Interviewer: The target is a phage protein, or possibly one domain of it, and the binder is a nanobody.

The target sequence: MKITKTTLNYAKARNLDITVENFGEGDKVCFWEAGNDCEWMFSYSVEGDILTWNGNVYLADDVKEELPATIFNEKQLRQVIDFVSKEIAE

The starting binder: QVQLVESGGGVVQPGRSLRLSCAASGFTFFMADMGWYRQAPGKQRELVASILGLSGSTNYADSVKGRFTISRDNSKNTMYLQMNSLKPEDTAVYYCAKLYLVDDGYSYYWGQGTQVTVSS

Predicted complex (target, then binder):
């Protein structure tokens, strides 16, 4: 899955930063709280056109339990962005 | 807290139909990947059907394809299993399940189960 600038801006508008990182095990889509450049919250591995759950550095258990195991397209990625944004704002 | 409550089980003759319901609460239903599992006496719990929250994509065990249909109604926070053309081998306790992420993969919240018995 390629992450478009539209999706990156969608996240920024919701106080989230999304980056694509490679830590030696393929590309990871990392979610960050805006203003936190020390630790990402969680990430998904890029596997072709889909994203699969990779893991978290810090994330509330009740948020983690609601996240999907697989994200199939950018529309779904934006739905995840919406959900996470609302949960951390509260 | 996650709650899953199955209903609709019973005793039926072969060839008949049943519809199972799973009323869900305590989580964001439309995002949740969910499924129906069953366990016959002396056997391991097995997947019957699954439905993904975001995509609505479904998957079925080969033994039930064409006979069973999983669905969800996000406005009622309810998942269903329509079971047609029931056979004695479908006899089991049927469980509603919600998938959730853990450090080493996935785990499940389970309902209490509802008994389905298909006998002549």
């Amino acid at each position: 899955m390629k992450i478009t600038k539209t999706t990156l801006n969608y996240a920024k508008a919701r106080n989230l930063d999304i980056t694509v990182e490679n830590f030696g095990e393929g590309d990871k889509v990392c979610f960050w709280e805006a203003g936190n450049d020390c630790e990402w919250m969680f990430s998904y591995s890029v596997e072709g056109d889909i994203l699969t759950w990779n893991g978290n550095v810090y994330l509330a258990d009740d948020v983690k339990e609601e996240l999907p195991a697989t994200i199939f397209n950018e529309k779904q990625l934006r739905q995840v962005i919406d959900f996470v944004s609302k949960e951390i704002a509260e | 807290q996650v709650q899953l409550v199955e209903s609709g089980g019973g005793v039926v003759q072969p060839g008949r139909s049943l519809r199972l319901s799973c009323a869900a609460s305590g989580f964001t239903f439309f995002m949740a990947d969910m499924g129906w599992y069953r366990q016959a006496p002396g056997k391991q719990r097995e997947l019957v059907a699954s439905i993904l929250g975001l995509s609505g994509s479904t998957n079925y065990a080969d033994s039930v394809k064409g006979r069973f249909t999983i669905s969800r109604d996000n406005s009622k926070n309810t998942m269903y299993l329509q079971m047609n053309s029931l056979k004695p081998e479908d006899t089991a306790v049927y469980y509603c399940a919600k998938l959730y992420l853990v450090d080493d993969g996935y785990s499940y919240y389970w309902g209490q189960g509802t008994q389905v018995t298909v006998s002549s």

What does the site look like?

Designer: On the target, helices supply the charged Lys64, Glu65, Glu66 and Glu87, along with Gln76, Gln79, Val80 and Phe83. A strand carries Trp53 and Asn56, and loop residues include Leu67, Pro68, Ala69, Thr70 and Phe72. Every structure and binding effect described here comes from a predictive model, not a laboratory measurement.

Interviewer: Each mutant is compared with the parent sequence, meaning the best binder design so far. What does Leu54→Met do in the CDR2 loop?

Designer: Leu54 rests against target Pro68, Gln76 and Gln79. With methionine, predicted affinity is higher, and the substitution is kept. Met54 trades Gln79 for Phe72 and adds a backbone hydrogen bond to Gln76. Its flexible, unbranched chain probably fits this partly nonpolar patch better.

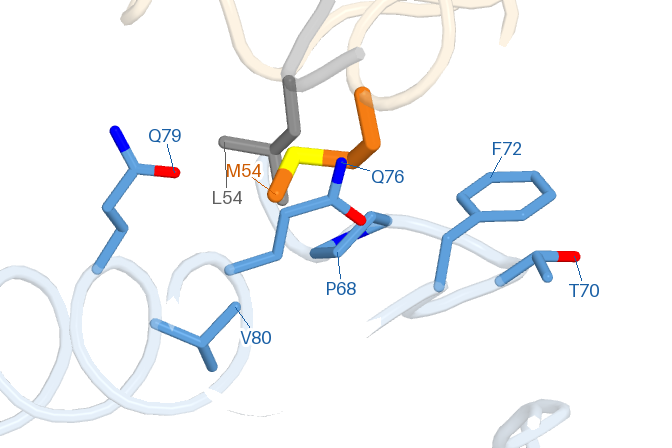
Leu54→Met, with the old side chain gray, the new one orange, and target residues including Pro68, Phe72 and Gln76 blue. Throughout, dashed lines are the polar contacts of just the one model drawn; the text goes by what most predictions agree on, which may be fewer bonds.

Interviewer: And next door, Ser55→Arg?

Designer: Ser55 touches target Phe72. The calculation strongly disfavors this mutant, so serine stays. No reliable binding arrangement emerges, and I can only infer that a long, charged side chain is awkward at this nonpolar spot.

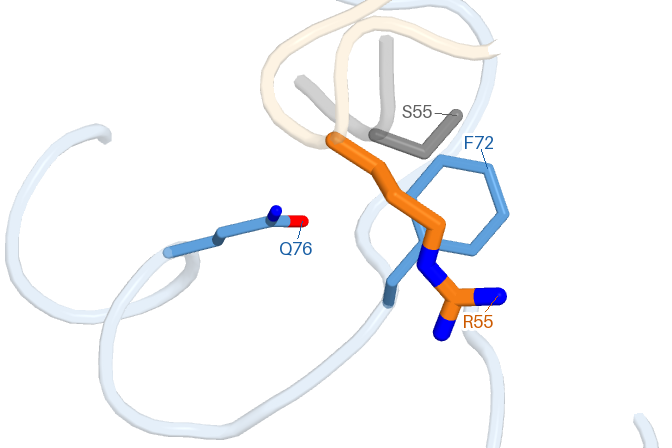
Ser55→Arg beside target Phe72 and Gln76.

Interviewer: What about Lys98→Arg in CDR3?

Designer: Lys98 hydrogen-bonds to the backbone of target Glu65. The mutant is expected to be a weaker binder and is dropped. Arginine keeps that bond and even adds a salt bridge to Glu65, so the contacts do not explain the loss.

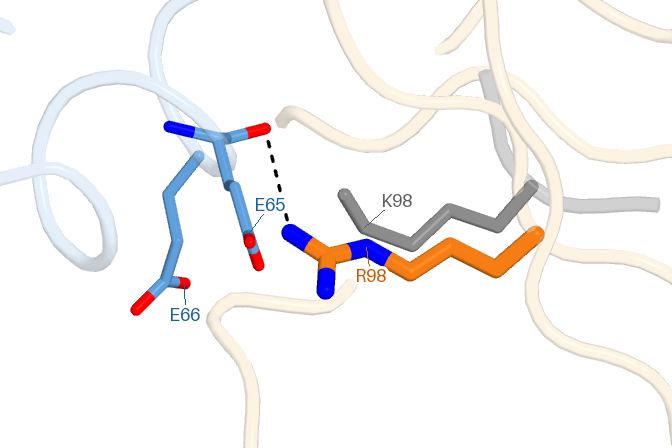
Lys98→Arg with target Glu65 and Glu66.

Interviewer: How do Thr28→Lys and Tyr106→Leu fare together?

Designer: Thr28, in CDR1, hydrogen-bonds to target Glu66 through its backbone and side chain, while Tyr106, in CDR3, leans on target Ala69. The pair comes out behind in the prediction and is set aside. The model cannot place this binder confidently. Losing either the threonine hydroxyl or the aromatic ring could be responsible.

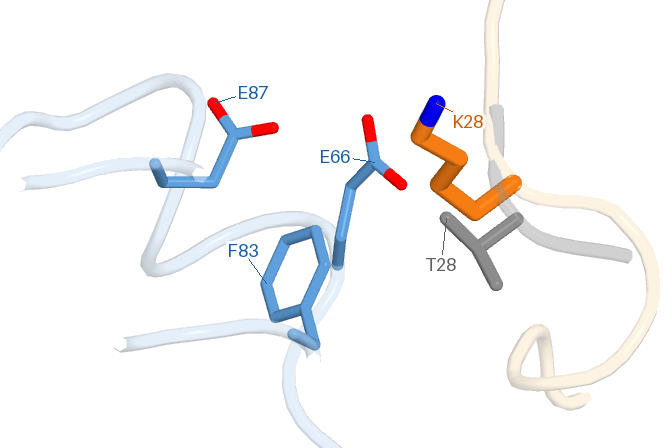
Thr28→Lys near target Glu66, Phe83 and Glu87.

Interviewer: Back in CDR2, what happens with Met54→His and Ser55→Ile?

Designer: Met54 contacts target Pro68, Phe72 and Gln76, and Ser55 shares Phe72. Predicted affinity is much lower, and the parent sequence stands. The complex is too uncertain to read. A rigid, polar histidine may replace methionine poorly, but this mutant cannot separate the substitutions.

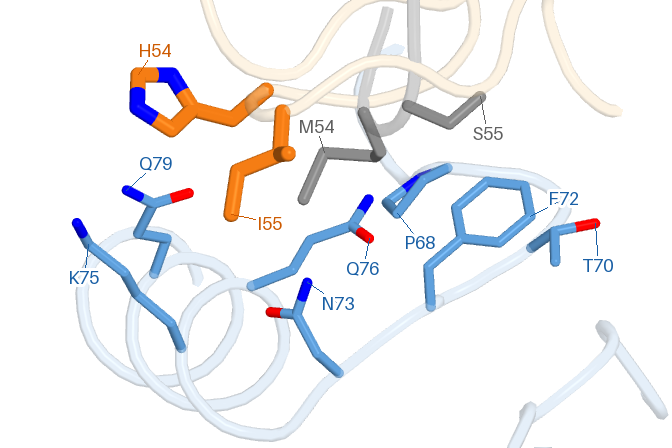
Met54→His and Ser55→Ile among target residues including Pro68, Phe72 and Gln76.

Interviewer: What about Leu52→Gln with Tyr100→Lys?

Designer: Leu52 in CDR2 lies against target Phe72, and Tyr100 in CDR3 against target Glu65. The predicted effect is positive, and both enter the parent sequence. Each new residue keeps the old contact, and Gln52 adds a hydrogen bond to the backbone of target Thr70. Binder Asp33 also gains one to the backbone of target Ala69. Polar bonding to this loop may help, as may a positive charge near Glu65, though neither substitution is tested alone.

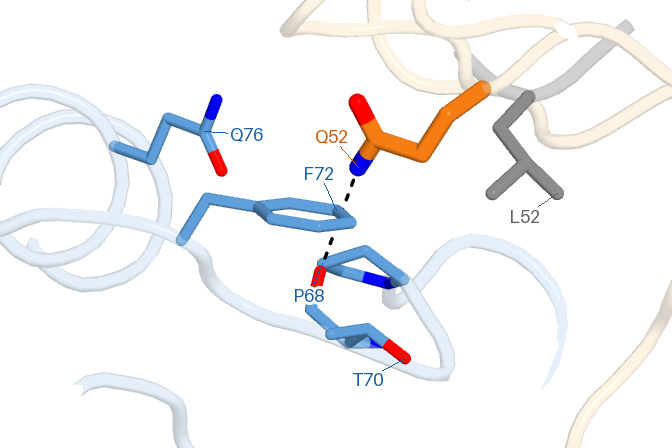
Leu52→Gln with target Pro68, Thr70, Phe72 and Gln76.

Interviewer: And Met31→Leu combined with Met54→His?

Designer: Met31 in CDR1 meets target Leu67 and Phe83, while Met54 now covers target Pro68, Gln76, Gln79 and Val80. The calculation disfavors the pair, so the methionines remain. Leu31 retains only Phe83, and His54 only the glutamines. Reduced nonpolar packing at either position is a plausible cause.

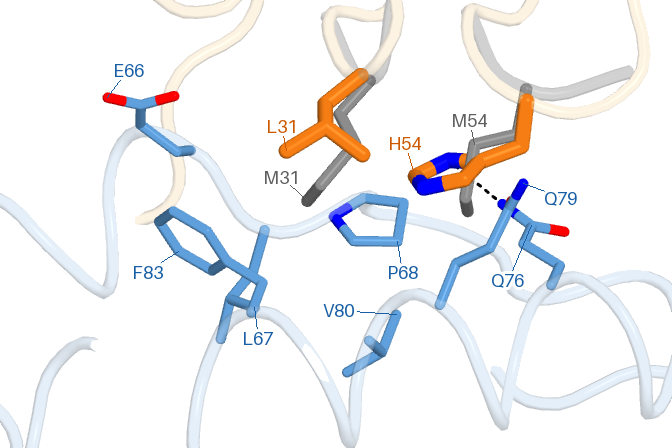
Met31→Leu and Met54→His facing target residues including Leu67, Pro68, Val80 and Phe83.

Interviewer: In CDR3, what comes of Leu101→His and Tyr109→Asn?

Designer: Leu101 nestles among target Trp53, Leu67 and Ala69, and Tyr109 both touches and hydrogen-bonds to target Glu65. Predicted affinity is lower, and neither is kept. His101 holds its neighbors, reaches target Lys64 and bonds to the Leu67 backbone, but Asn109 makes no lasting contact. Backbone bonds from binder Val102 and Asp103 to the target strand also vanish. These losses probably outweigh the gains.

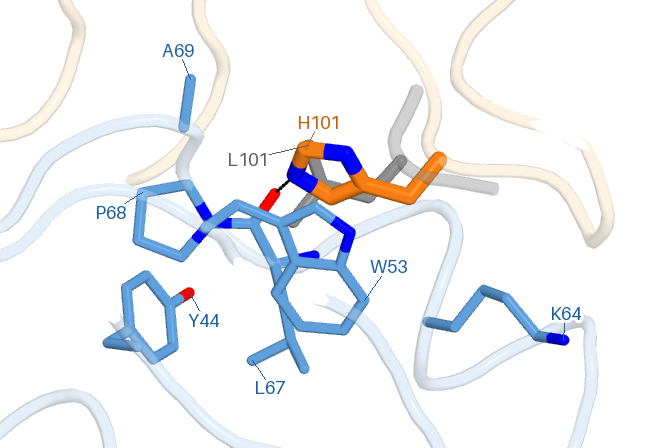
Leu101→His amid target residues including Trp53, Lys64, Leu67 and Ala69.

Interviewer: In CDR1, what comes of Thr28→Arg and Ala32→Val?

Designer: Thr28 hydrogen-bonds to target Glu66, and Ala32 has no consistent target partner. This mutant comes out ahead in the prediction and becomes the parent sequence. Arg28 forms salt bridges with target Glu66 and Glu87, Val32 presses against Glu66, and binder Lys98 gains a salt bridge to target Glu65. Matching the acidic surface and filling a small gap may both contribute.

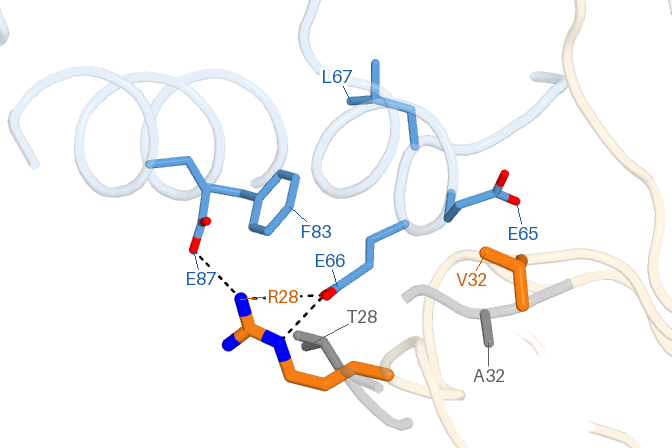
Thr28→Arg and Ala32→Val with target residues including Glu65, Glu66 and Glu87.

Interviewer: How about Phe27→Met plus Gly105→Arg?

Designer: Phe27 in CDR1 only grazes target Glu65 and Glu66, while Gly105 in CDR3 makes a backbone hydrogen bond to target Trp53. The predicted effect is strongly negative, and the mutant is discarded. Met27 just brushes Glu66, and Arg105 skims Trp53 without the bond. That loss may matter, or the phenylalanine may help support its own loop.

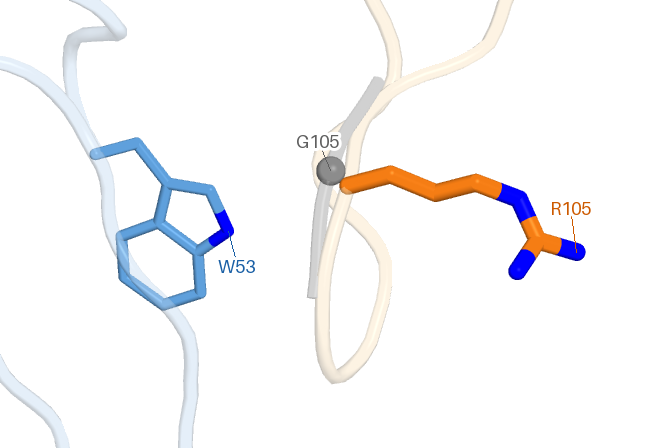
Gly105→Arg next to target Trp53.

Interviewer: What does Leu101→Tyr do alone?

Designer: Leu101 now sits among target Trp53, Lys64, Leu67 and Ala69. The mutant is expected to be a far weaker binder, so leucine stays. There is no dependable geometry to inspect, but tyrosine's long, rigid side chain may be too large for this recess.

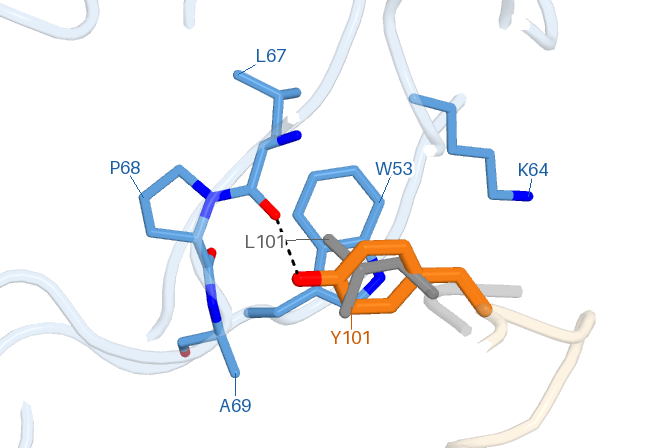
Leu101→Tyr with target Trp53, Lys64, Leu67, Pro68 and Ala69.

Interviewer: And Arg28→Thr with Tyr106→Pro?

Designer: Arg28 pairs with target Glu66 and Glu87, and Tyr106 lies across target Trp53 and Ala69. This combination falls far behind in the prediction and is dropped. Its placement is uncertain. It removes a positive charge and an aromatic ring, and proline could also distort the CDR3 backbone.

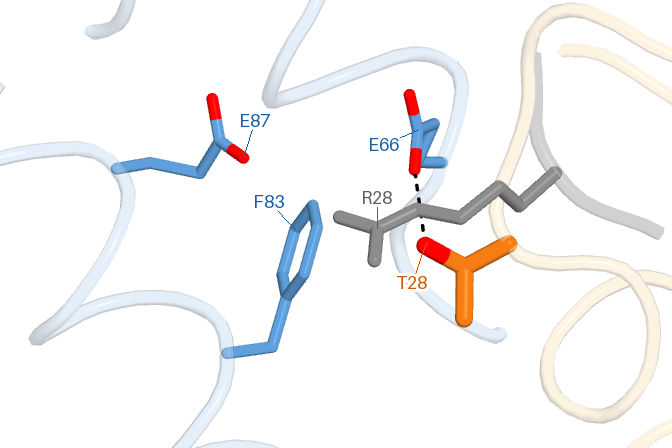
Arg28→Thr near target Glu66, Phe83 and Glu87.

Interviewer: What about Val32→Leu?

Designer: Val32 contacts target Glu66. Predicted affinity is much lower with leucine, so valine is retained. Leu32 meets target Pro68 instead, and binder Met31 loses target Phe83. The larger side chain seems to overfill the space and displace its neighbor.

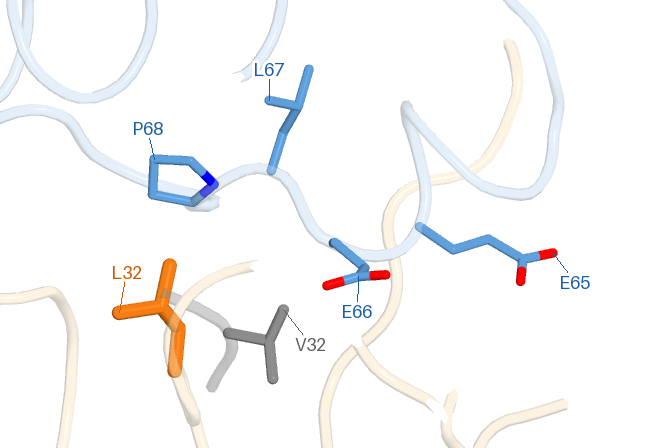
Val32→Leu alongside target Glu65, Glu66, Leu67 and Pro68.

Interviewer: How does Gly105→Trp with Tyr109→Asn turn out?

Designer: Gly105 bonds through its backbone to target Trp53, and Tyr109 engages target Glu65. The mutant is disfavored by the calculation and goes no further. Trp105 preserves the backbone bond, but Asn109 hardly reaches Glu65, and binder Tyr106 loses target Ala69. Asparagine again looks too short, although the bulky tryptophan may share the blame.

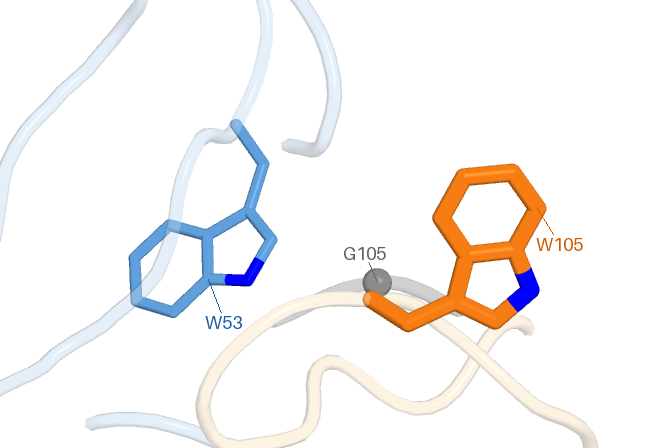
Gly105→Trp beside target Trp53.

Interviewer: What if Arg28→Thr is the only substitution?

Designer: That isolates the residue bridging target Glu66 and Glu87. The predicted effect is negative, so arginine stays. Threonine recovers its hydrogen bonding to Glu66, but the salt bridges go, including the one from binder Lys98 to target Glu65. Arginine therefore contributes in its own right, probably through charge and reach.

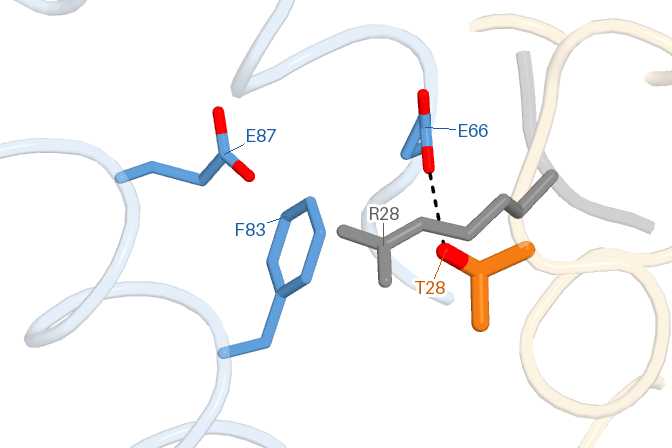
Arg28→Thr with target Glu66, Phe83 and Glu87.

Interviewer: And Val102→Glu with Asp103→Ser, in CDR3?

Designer: Val102 has a backbone hydrogen bond to target Trp53. Asp103 bonds backbone to backbone with target Asn56 and forms a salt bridge with target Lys64. Predicted affinity is essentially unchanged, and the parent sequence stands. The backbone bonds survive, the salt bridge disappears, and binder Gly105 gains a backbone bond to target Asn54. This stretch seems to rely mainly on its backbone, though opposing effects could cancel.

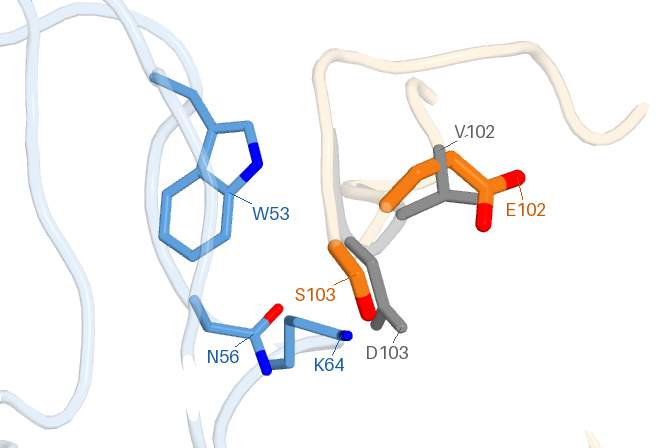
Val102→Glu and Asp103→Ser near target Trp53, Asn56 and Lys64.

Interviewer: What happens when Arg28→Thr accompanies Met54→Leu?

Designer: Both restore starting residues, replacing the arginine at target Glu66 and Glu87 and the methionine at target Pro68, Gln76 and Gln79. A weaker binder is expected, and neither is adopted. Leu54 keeps the same partners, while Thr28 again gives up the salt bridges, which may be enough to explain the result.

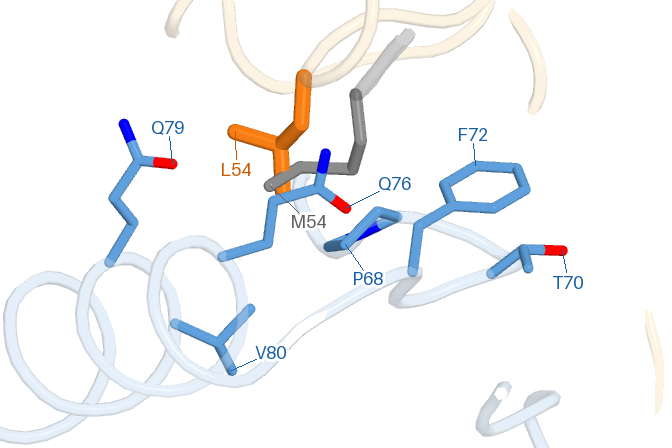
Met54→Leu facing target residues including Pro68, Gln76 and Gln79.

Interviewer: What about Leu99→Tyr and Tyr109→Arg?

Designer: In CDR3, Leu99 makes glancing contact with target Ala69, while Tyr109 rests on and hydrogen-bonds to target Glu65. The calculation heavily disfavors the pair, leaving the parent sequence in place. No trustworthy arrangement is available. Tyr99 may crowd the loop, or arginine may fail to replace the ring despite its complementary charge.

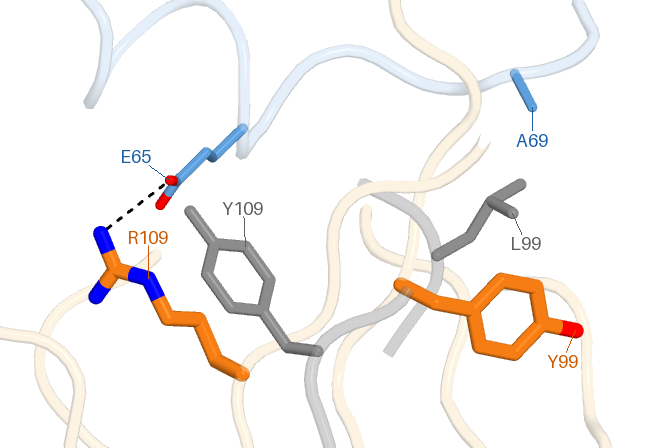
Leu99→Tyr and Tyr109→Arg with target Glu65 and Ala69.

Interviewer: And Ser55→Ile with Asp103→Tyr?

Designer: Ser55 touches target Phe72, and Asp103 links to target Asn56 and Lys64. The calculation favors this mutant, and both substitutions are kept. Ile55 stays on Phe72, now joined by binder Met54, while Tyr103 retains the Asn56 backbone bond without the salt bridge. Better nonpolar cover of Phe72 may explain it, but the credit cannot be divided. Isoleucine is tolerated here, which hints that its earlier result owed more to His54 or to that parent sequence.

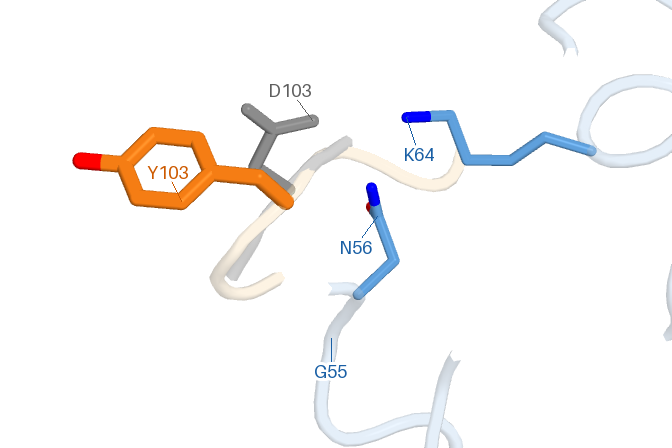
Asp103→Tyr beside target Gly55, Asn56 and Lys64.

Interviewer: Which design is best overall?

Designer: That last mutant, whose predicted affinity is far higher than the starting binder's and whose interface is modelled with confidence. It carries Thr28→Arg, Ala32→Val, Leu52→Gln, Leu54→Met, Ser55→Ile, Tyr100→Lys and Asp103→Tyr.

Its sequence: QVQLVESGGGVVQPGRSLRLSCAASGFRFFMVDMGWYRQAPGKQRELVASIQGMIGSTNYADSVKGRFTISRDNSKNTMYLQMNSLKPEDTAVYYCAKLKLVYDGYSYYWGQGTQVTVSS

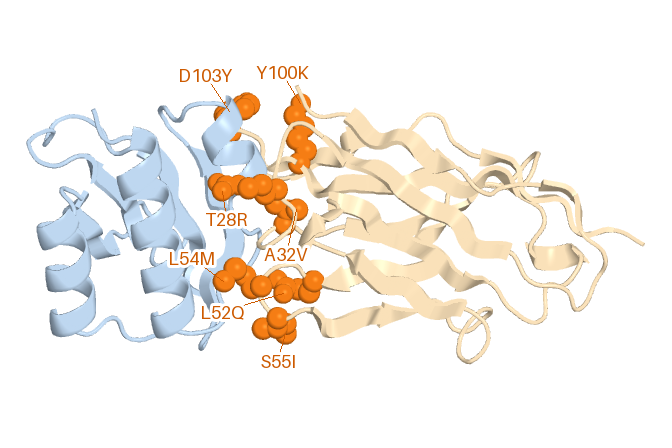
The whole final complex, with the target pale blue, the binder pale orange and side chains that differ from the start as orange spheres.

Interviewer: So what does this target want from a binder?

Designer: The predictions favor well-placed positive charge against its acidic helical surface: binder Arg28 at target Glu66 and Glu87, and binder Lys98, alongside Tyr109, at target Glu65. They also favor nonpolar side chains of suitable size, with binder Met31 on target Pro68 and Phe83, a compact Val32 next to it, and Leu101 and Tyr106 against target Trp53 and Ala69. Target Phe72 is covered by binder Gln52, Met54 and Ile55. Binder positions 102, 103 and 105 hold the target strand through backbone hydrogen bonds, and the first two appear to accept quite different side chains.

Single substitutions in the binder argue against arginine at 55 or 98, threonine at 28, leucine at 32 or 54, and tyrosine at 101. Histidine at 54 and replacing Tyr106 or Tyr109 also look unfavorable, although that evidence comes only from paired substitutions. Overall, the predictions favor added charge or bulk only where it fits the surrounding packing and leaves the CDR3 backbone bonds intact.